# A two-helix minibinder against a DUF3168 protein

The starting design is a 67-residue minibinder that lays two helices against a DUF3168 domain-containing protein from Halobacteria.

Target sequence: MTYGSHEALADVIDDLRNHDDLVDLLEDGSAIDEGWPRKPQDHDIVVRVQPITESSSHMGGGTERVFRFQVSVVATADWRSDQQAPTYQMAKIMHQIAERLDVGAQSPYAEPGEIVSGSWEEVTGNRIALIEDWRVTVRQRR

Starting design: SRLSRREDKRRIAEHHAEKMVPAISWLQEAEREAAADPASTEQQRANLRVHIALLEELKTEILEKVA

Folding the sequences together gives this model.
Amino acid sequence: MTYGSHEALADVIDDLRNHDDLVDLLEDGSAIDEGWPRKPQDHDIVVRVQPITESSSHMGGGTERVFRFQVSVVATADWRSDQQAPTYQMAKIMHQIAERLDVGAQSPYAEPGEIVSGSWEEVTGNRIALIEDWRVTVRQRR
Amino acid sequence: SRLSRREDKRRIAEHHAEKMVPAISWLQEAEREAAADPASTEQQRANLRVHIALLEELKTEILEKVA
Repeated sequence: MTYGSHEALADVIDDLRNHDDLVDLLEDGSAIDEGWPRKPQDHDIVVRVQPITESSSHMGGGTERVFRFQVSVVATADWRSDQQAPTYQMAKIMHQIAERLDVGAQSPYAEPGEIVSGSWEEVTGNRIALIEDWRVTVRQRR
Repeated sequence: SRLSRREDKRRIAEHHAEKMVPAISWLQEAEREAAADPASTEQQRANLRVHIALLEELKTEILEKVA
């Protein structure tokens, strides 16, 4: 069975949904999902995971695969209209995501994930997002 | 294998502390814009100052945990 970026993404989402400290900050695990929040959301803050790239190289006894994916913590309402910017809570949420991904959120041979980059962004509808690119490494035997 | 576990935790904390700086800056700009907006209230401006202070505290807390 081939392990690829879709499987890595699913594993990351499942692992985050099992992190109780993170889920408690979001009310429940349904706030964590694949994709981008295009519809009205039930939660004030959501977490979205999207694939970026996959690369591979051959190492002695197998294949090493590197998956890059994007984690977005997105406020779901126009922050300027209610004047209650949720940046503190969003930063707490992203730090909890990082603590979980640093331990391992990956397939059987994964190493701890690494932050590649991050930024705060203003997105559609005067929403704000804290976006981080992550990298995980998986080794597969031959 | 990776470097020590403490080094990895420190790198993550430093990255997130660095992200607090532009967020604080952005809120300070929003506060200045609100001060110039006749529709804004003092409560709205005070809320922005509270959020700025909370981000400064979180930045400090994250860094202290890995000091």

The structures and effects on binding described here are a prediction model's presumably sensible guesses, and none has been measured.

The binder's first helix begins beside target D102, which forms a salt bridge with binder R5 and also lies near binder D8. Further along, binder I12, H15 and H16 meet a surface where a target helix (M94, H95, D102) adjoins strands (I115, E132), and both binder histidines hydrogen-bond to E132. Binder K19 and A23 follow the target strand from G118 to W120, and binder W26 reaches target W79 and I128. The second helix sets H51, L54, L55, L58 and I62 along the target's stretch from Q84 to H95.

Each mutant is made from the best design so far and compared with it. All mutations are in the binder.

## D to R at position 8

Changing D to R at position 8, in the first helix, puts the mutant behind the starting design in the prediction. Aspartate sits near the like charge of target D102, so arginine might be expected to help, yet the mutant cannot be placed on the target with confidence. No contacts are available to explain this, and the starting design stays.

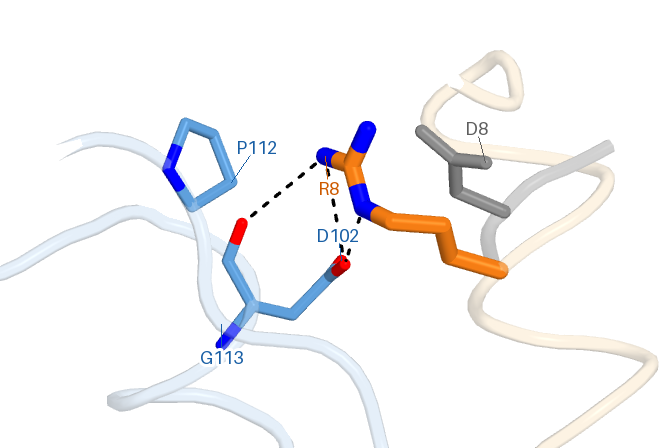
D to R at position 8, with the old side chain in gray, the new one in orange and target D102, P112 and G113 in blue. The close-ups each come from a single predicted structure, whose polar contacts are dashed; the text follows the consensus of the predictions, so the two can differ.

## K to L at position 19

The mutant with K to L at position 19 comes out far ahead in the prediction. Lysine, midway along the first helix, rests on target G118 and hydrogen-bonds to its backbone. Leucine gives up that bond, covers both G118 and S119, and keeps the main-chain hydrogen bond to target W120. Glycine leaves the strand's face exposed, and a nonpolar side chain probably covers it at less cost than a charged one that must shed water. Binder K9 also gains a salt bridge to target D102. L19 is carried forward.

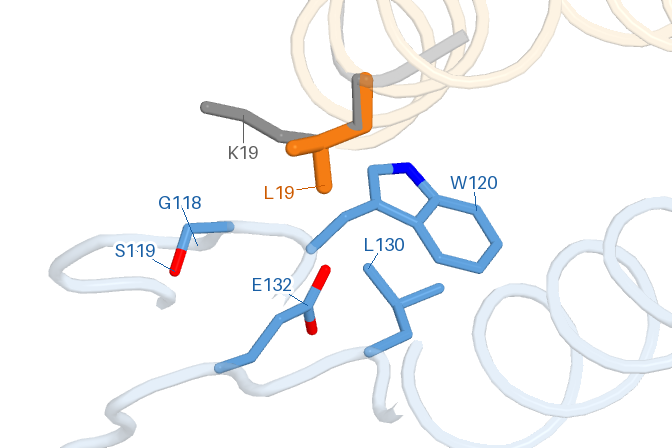
K to L at position 19, beside target G118, S119 and W120.

## D to R at position 8, with L19 present

Made in the L19 design, D to R at position 8 comes out ahead in the prediction. Arginine replaces the like-charge pairing with a salt bridge to target D102 and lies against target P112. Binder K9 loses its own bridge to D102, and binder I12 moves from target I115 to A98. Since the same mutation fell behind earlier, the charge pair may pay off only once L19 has settled the helix. R8 joins L19 in the best design so far.

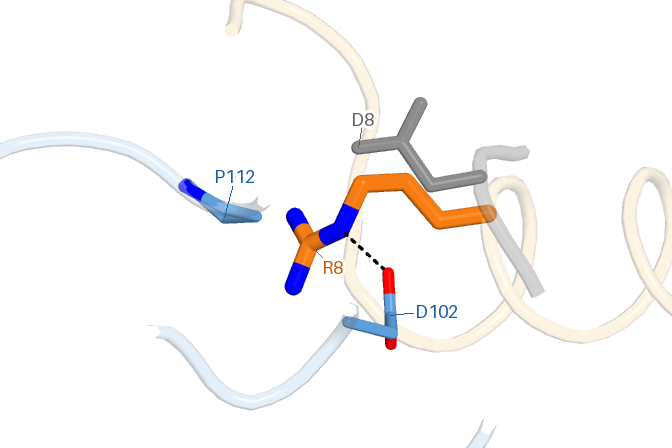
D to R at position 8, with target D102 and P112.

## R to Y at position 8

With R to Y at position 8, the mutant falls behind in the prediction. Tyrosine touches target P112 and E114 but cannot form arginine's salt bridge to D102. Binder K9 takes up that pairing, apparently without making good the loss, so R8 is kept.

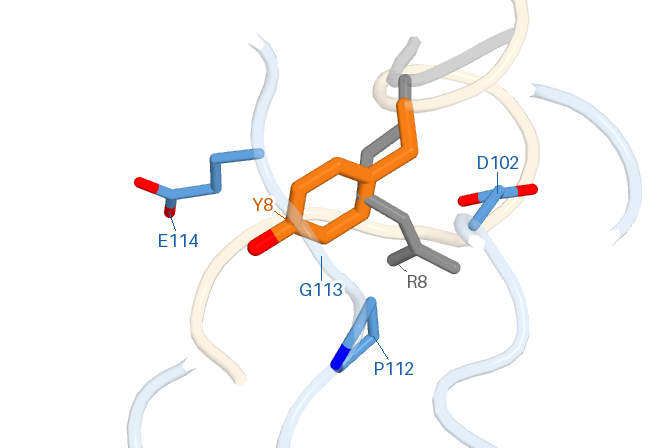
R to Y at position 8, near target D102, P112 and E114.

## I to H at position 62

I to H at position 62, late in the second helix, comes out about level in the prediction. Either side chain rests against target H95, and the ring adds no hydrogen bond. New contacts elsewhere, including binder L19 with target L130, bring no clear advantage. I62 stays.

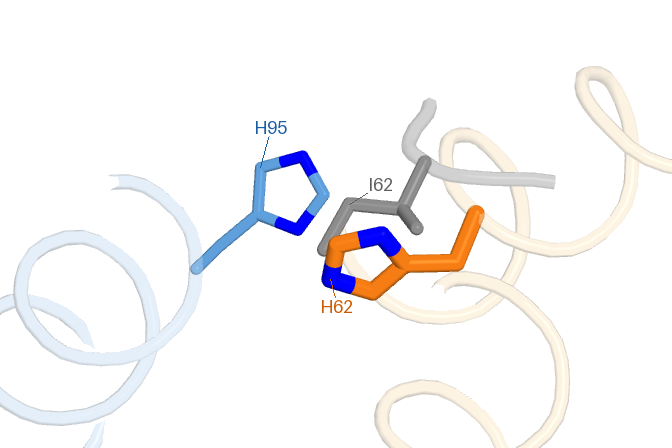
I to H at position 62, next to target H95.

## L to W at position 19

The prediction puts L to W at position 19 far behind. Leucine lies on target G118 while its backbone bonds to W120, whereas tryptophan leaves the binder with no reliable placement. The two backbones pass close together here, and an indole ring is probably too bulky to allow that approach. L19 is retained.

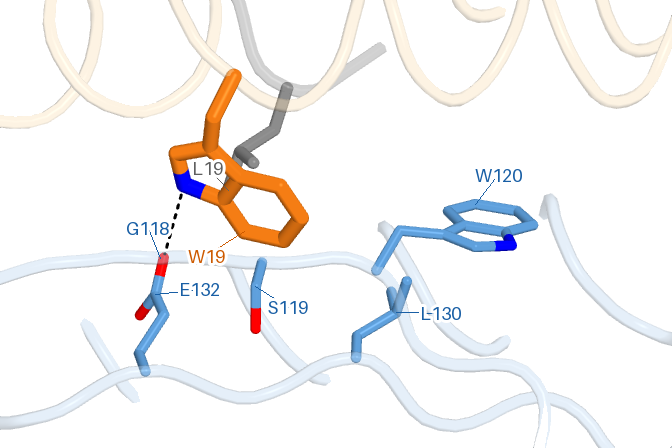
L to W at position 19, among target G118, W120, L130 and E132.

## I to Q at position 12 and H to N at position 16

Together, I to Q at position 12 and H to N at position 16 come out far behind in the prediction. Glutamine touches target I115 in place of isoleucine's partners, A98 and D102. The short asparagine only grazes the target, losing histidine's packing against M94 and H95 and its hydrogen bonds to H95 and E132. Binder H15 also loses its bond to target E132. The broken polar network is a plausible cause, but the two mutations cannot be judged separately. Neither is kept.

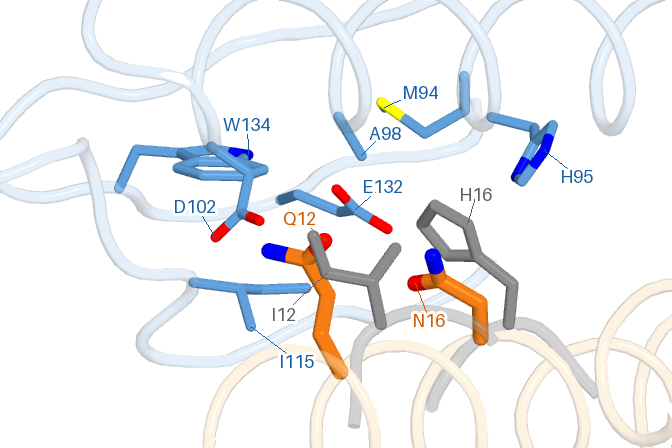
I to Q at position 12 and H to N at position 16, with target M94, H95, A98, I115 and E132.

## L to G at position 54 and L to F at position 58

A mutant combining L to G at position 54 with L to F at position 58 finishes roughly even in the prediction. Glycine all but loses leucine's contact with target Y88. One turn along the second helix, phenylalanine keeps the contacts with target Y88, A91 and K92 and extends to H95. A gain may offset a loss, though neither mutation is tried alone. Both leucines remain.

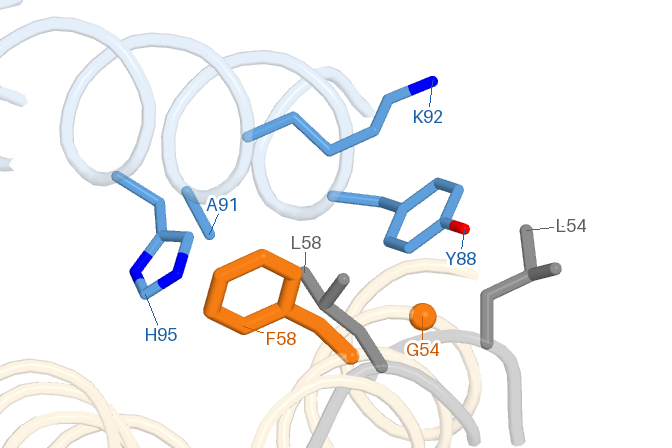
L to G at position 54 and L to F at position 58, along target Y88, A91, K92 and H95.

## L to F at position 54

L to F at position 54 comes out behind in the prediction. Both residues lean on target Y88, and the aromatic ring finds no additional partner. The contacts do not explain the setback, and L54 stays.

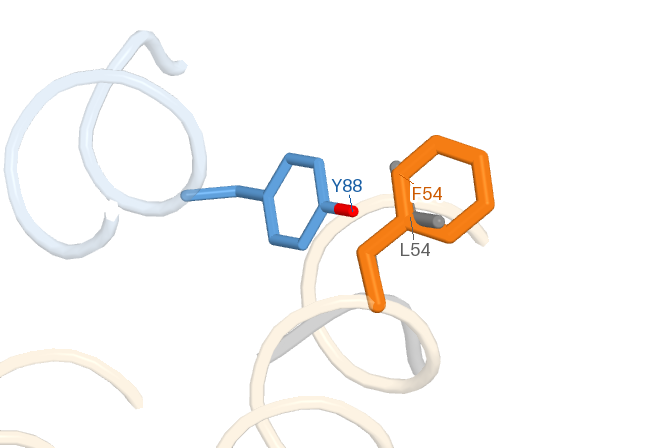
L to F at position 54, beside target Y88.

## I to W at position 12 and A to Y at position 30

Pairing I to W at position 12 with A to Y at position 30 leaves the mutant far behind in the prediction. Beforehand, I12 sits against target A98 and D102, and A30 against target W79. With large rings at these widely separated points of the first helix, no dependable binding arrangement emerges. Crowding at either site or both could be responsible, and the pair is dropped.

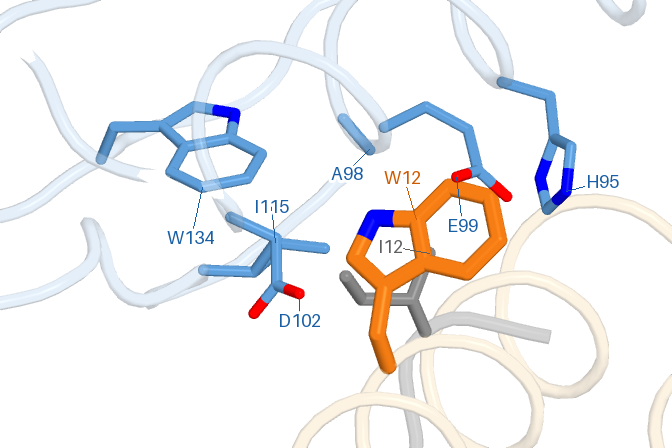
I to W at position 12, with the mutant laid onto the earlier design's pose near target A98, D102, I115 and W134.

## A to I at position 23

The mutant carrying A to I at position 23 lands far behind in the prediction. Alanine rests on target W120, while isoleucine meets G118, S119 and L130 as the whole binder shifts. Binder R8 trades its salt bridge with target D102 for one with E111, and binder K9 loses a bridge to target E99. Isoleucine branches right beside the backbone and probably cannot fit without displacing the helix. A23 is kept.

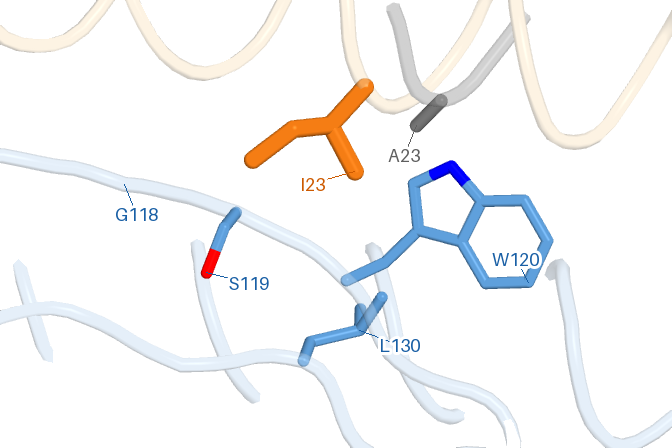
A to I at position 23, with the old binder laid onto the new pose beside target G118, S119, W120 and L130.

## I to L at position 12

In the prediction, I to L at position 12 ends up behind. Leucine keeps isoleucine's contacts with target A98 and D102 and adds I115 and W134, so lost contacts are not the explanation. Exact shape may matter more here than reach. I12 remains.

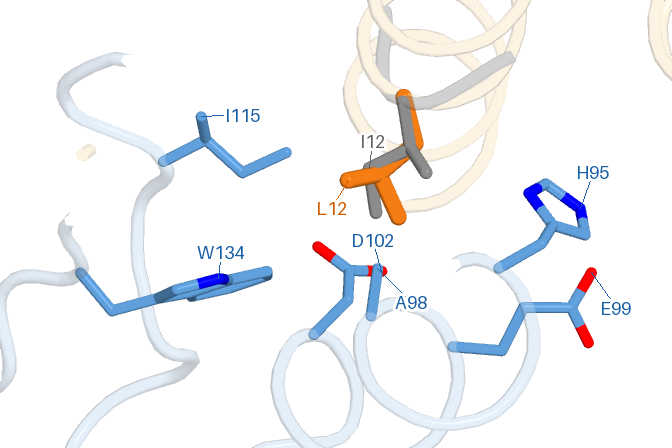
I to L at position 12, among target A98, D102, I115 and W134.

## S to N at position 1

S to N at position 1 leaves the prediction about where it was. Serine, at the binder's tip, only brushes target E111 and E114, and asparagine makes no lasting contact. The position seems too peripheral to matter much, and S1 stays.

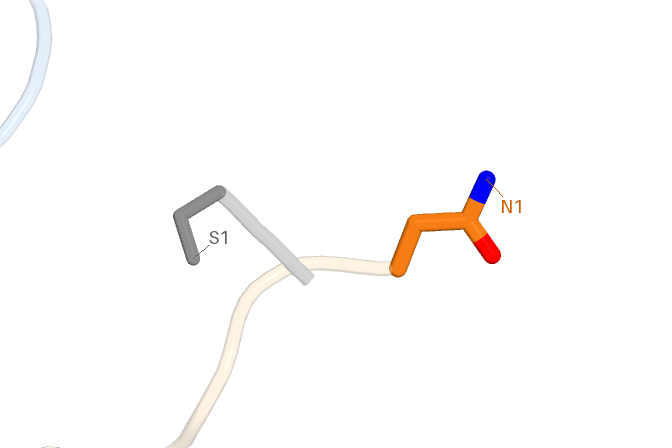
S to N at position 1, with the old binder laid onto the new pose and no target residue near enough to draw.

## A to E at position 23

With A to E at position 23, the mutant comes out about level in the prediction. Glutamate keeps alanine's contact with target W120 and hydrogen-bonds to T87. Unlike isoleucine, it is unbranched near the backbone, which may let it bend into the available space. Binder W26 loses contact with target E122 and I128, and binder E33 loses its salt bridge to target R80, perhaps cancelling the gain. The mutation is not adopted.

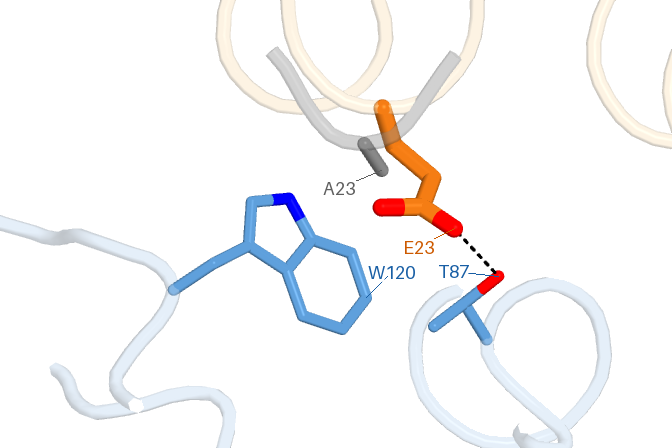
A to E at position 23, with target T87 and W120.

## A to N at position 30

A to N at position 30 sends the mutant far behind in the prediction. Alanine's methyl group lies against W79 in a target loop, but with asparagine the binder's position becomes uncertain. The spot probably lacks room for a larger, polar group, a reading consistent with the earlier double mutant that had tyrosine here. A30 is retained.

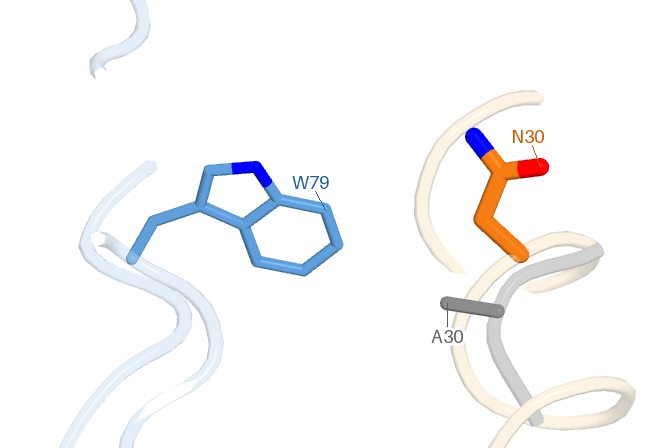
A to N at position 30, with the mutant laid onto the earlier design's pose beside target W79.

## A to M at position 23

The prediction places A to M at position 23 neither clearly ahead nor behind. Methionine preserves the contact with target W120 and reaches T87 and I128, while the bridge from binder E33 to target R80 is lost. Tolerance of another long, flexible side chain suggests that isoleucine's difficulty is its branching more than its size. Alanine stays.

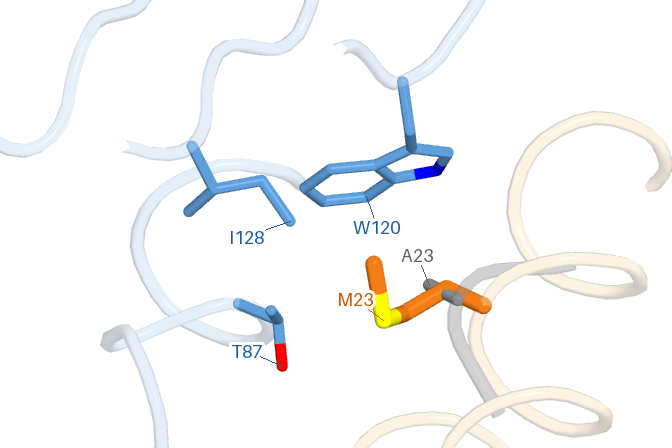
A to M at position 23, near target T87, W120 and I128.

## Q to D at position 44

Q to D at position 44, in the second helix, runs about even in the prediction. Glutamine skims target D82, and aspartate skims Q83. Neither is closely engaged in this comparison, which may be why the added charge matters little. Q44 is kept.

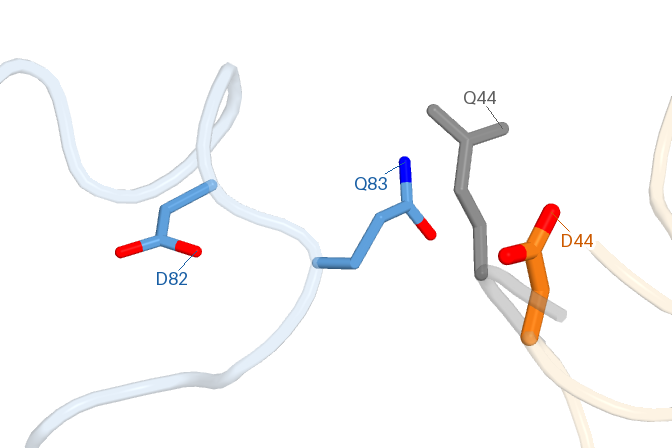
Q to D at position 44, beside target D82 and Q83.

## W to M at position 26 and H to S at position 51

The combination of W to M at position 26 and H to S at position 51 comes out ahead in the prediction. Methionine keeps tryptophan's contacts with target W79 and I128 but leaves E122. Serine preserves histidine's hydrogen bond to the backbone of target A85 without pressing against that residue, and binder N47 gains a contact with target Q83. Smaller side chains may let both helices settle against the target's loop, although neither mutation can be credited alone. Both are carried forward.

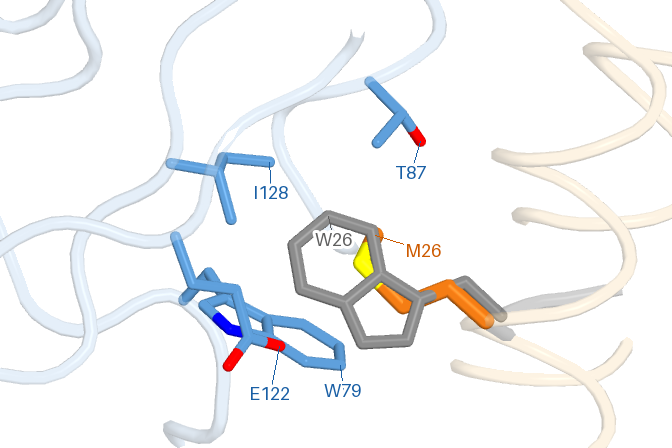
W to M at position 26, with target W79, T87, E122 and I128.

## V to L at position 50

V to L at position 50 comes out roughly level with the best design so far in the prediction. Both side chains make only glancing contact with target Q84, so the extra carbon appears to add little. V50 stays.

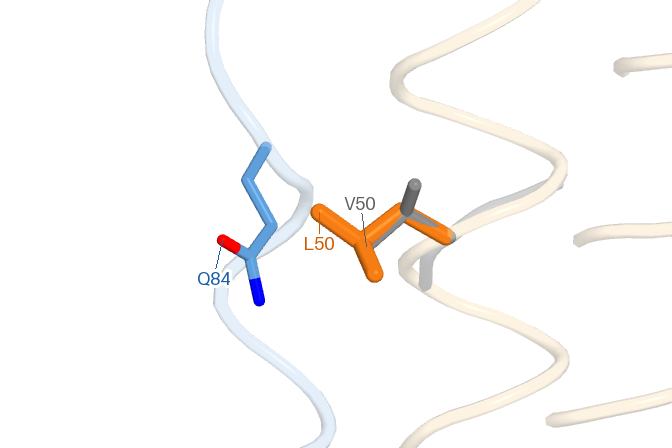
V to L at position 50, near target Q84.

## The overall best design

The best design of the series is: SRLSRRERKRRIAEHHAELMVPAISMLQEAEREAAADPASTEQQRANLRVSIALLEELKTEILEKVA

It carries D to R at position 8, K to L at position 19, W to M at position 26 and H to S at position 51. It comes out far ahead of the starting design in the prediction, with a confidently modelled interface.

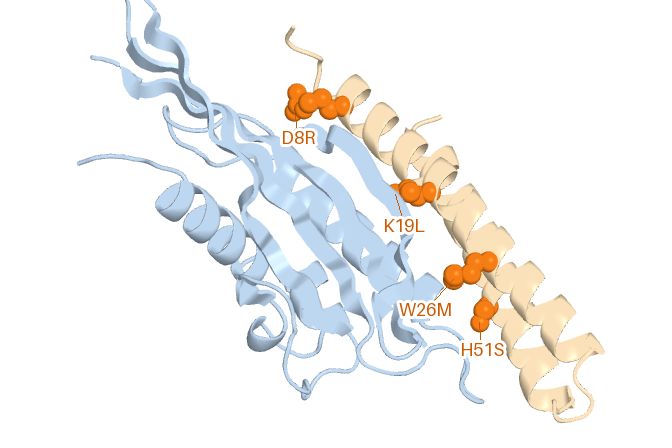
The whole final complex, with the target in pale blue, the binder in pale orange and the side chains that differ from the start as orange spheres.

## What this target wants from a binder

The predictions favor a first helix that fits closely, with a medium-sized nonpolar side chain, leucine, at position 19 over target G118 and S119. With that in place, they favor arginine at position 8 to pair with target D102. Isoleucine is preferred at position 12, and the best design keeps H15 and H16 for hydrogen bonds to target E132. Alanine suits position 30 against target W79, while position 23, against target W120, accepts alanine or a flexible chain.

On the second helix, leucines 54, 55 and 58 cover the surface around target Y88. Serine at position 51, bonded to the backbone of target A85, is favored jointly with methionine at position 26 of the first helix. Positions 1, 44, 50 and 62 are indifferent to the mutations tried.

The predictions disfavor tryptophan at 19, isoleucine's early branching at 23, asparagine at 30, tyrosine at 8 and phenylalanine at 54, as well as paired amides at 12 and 16 or paired aromatic rings at 12 and 30. Across this surface, they favor side chains that fit the available space over added bulk.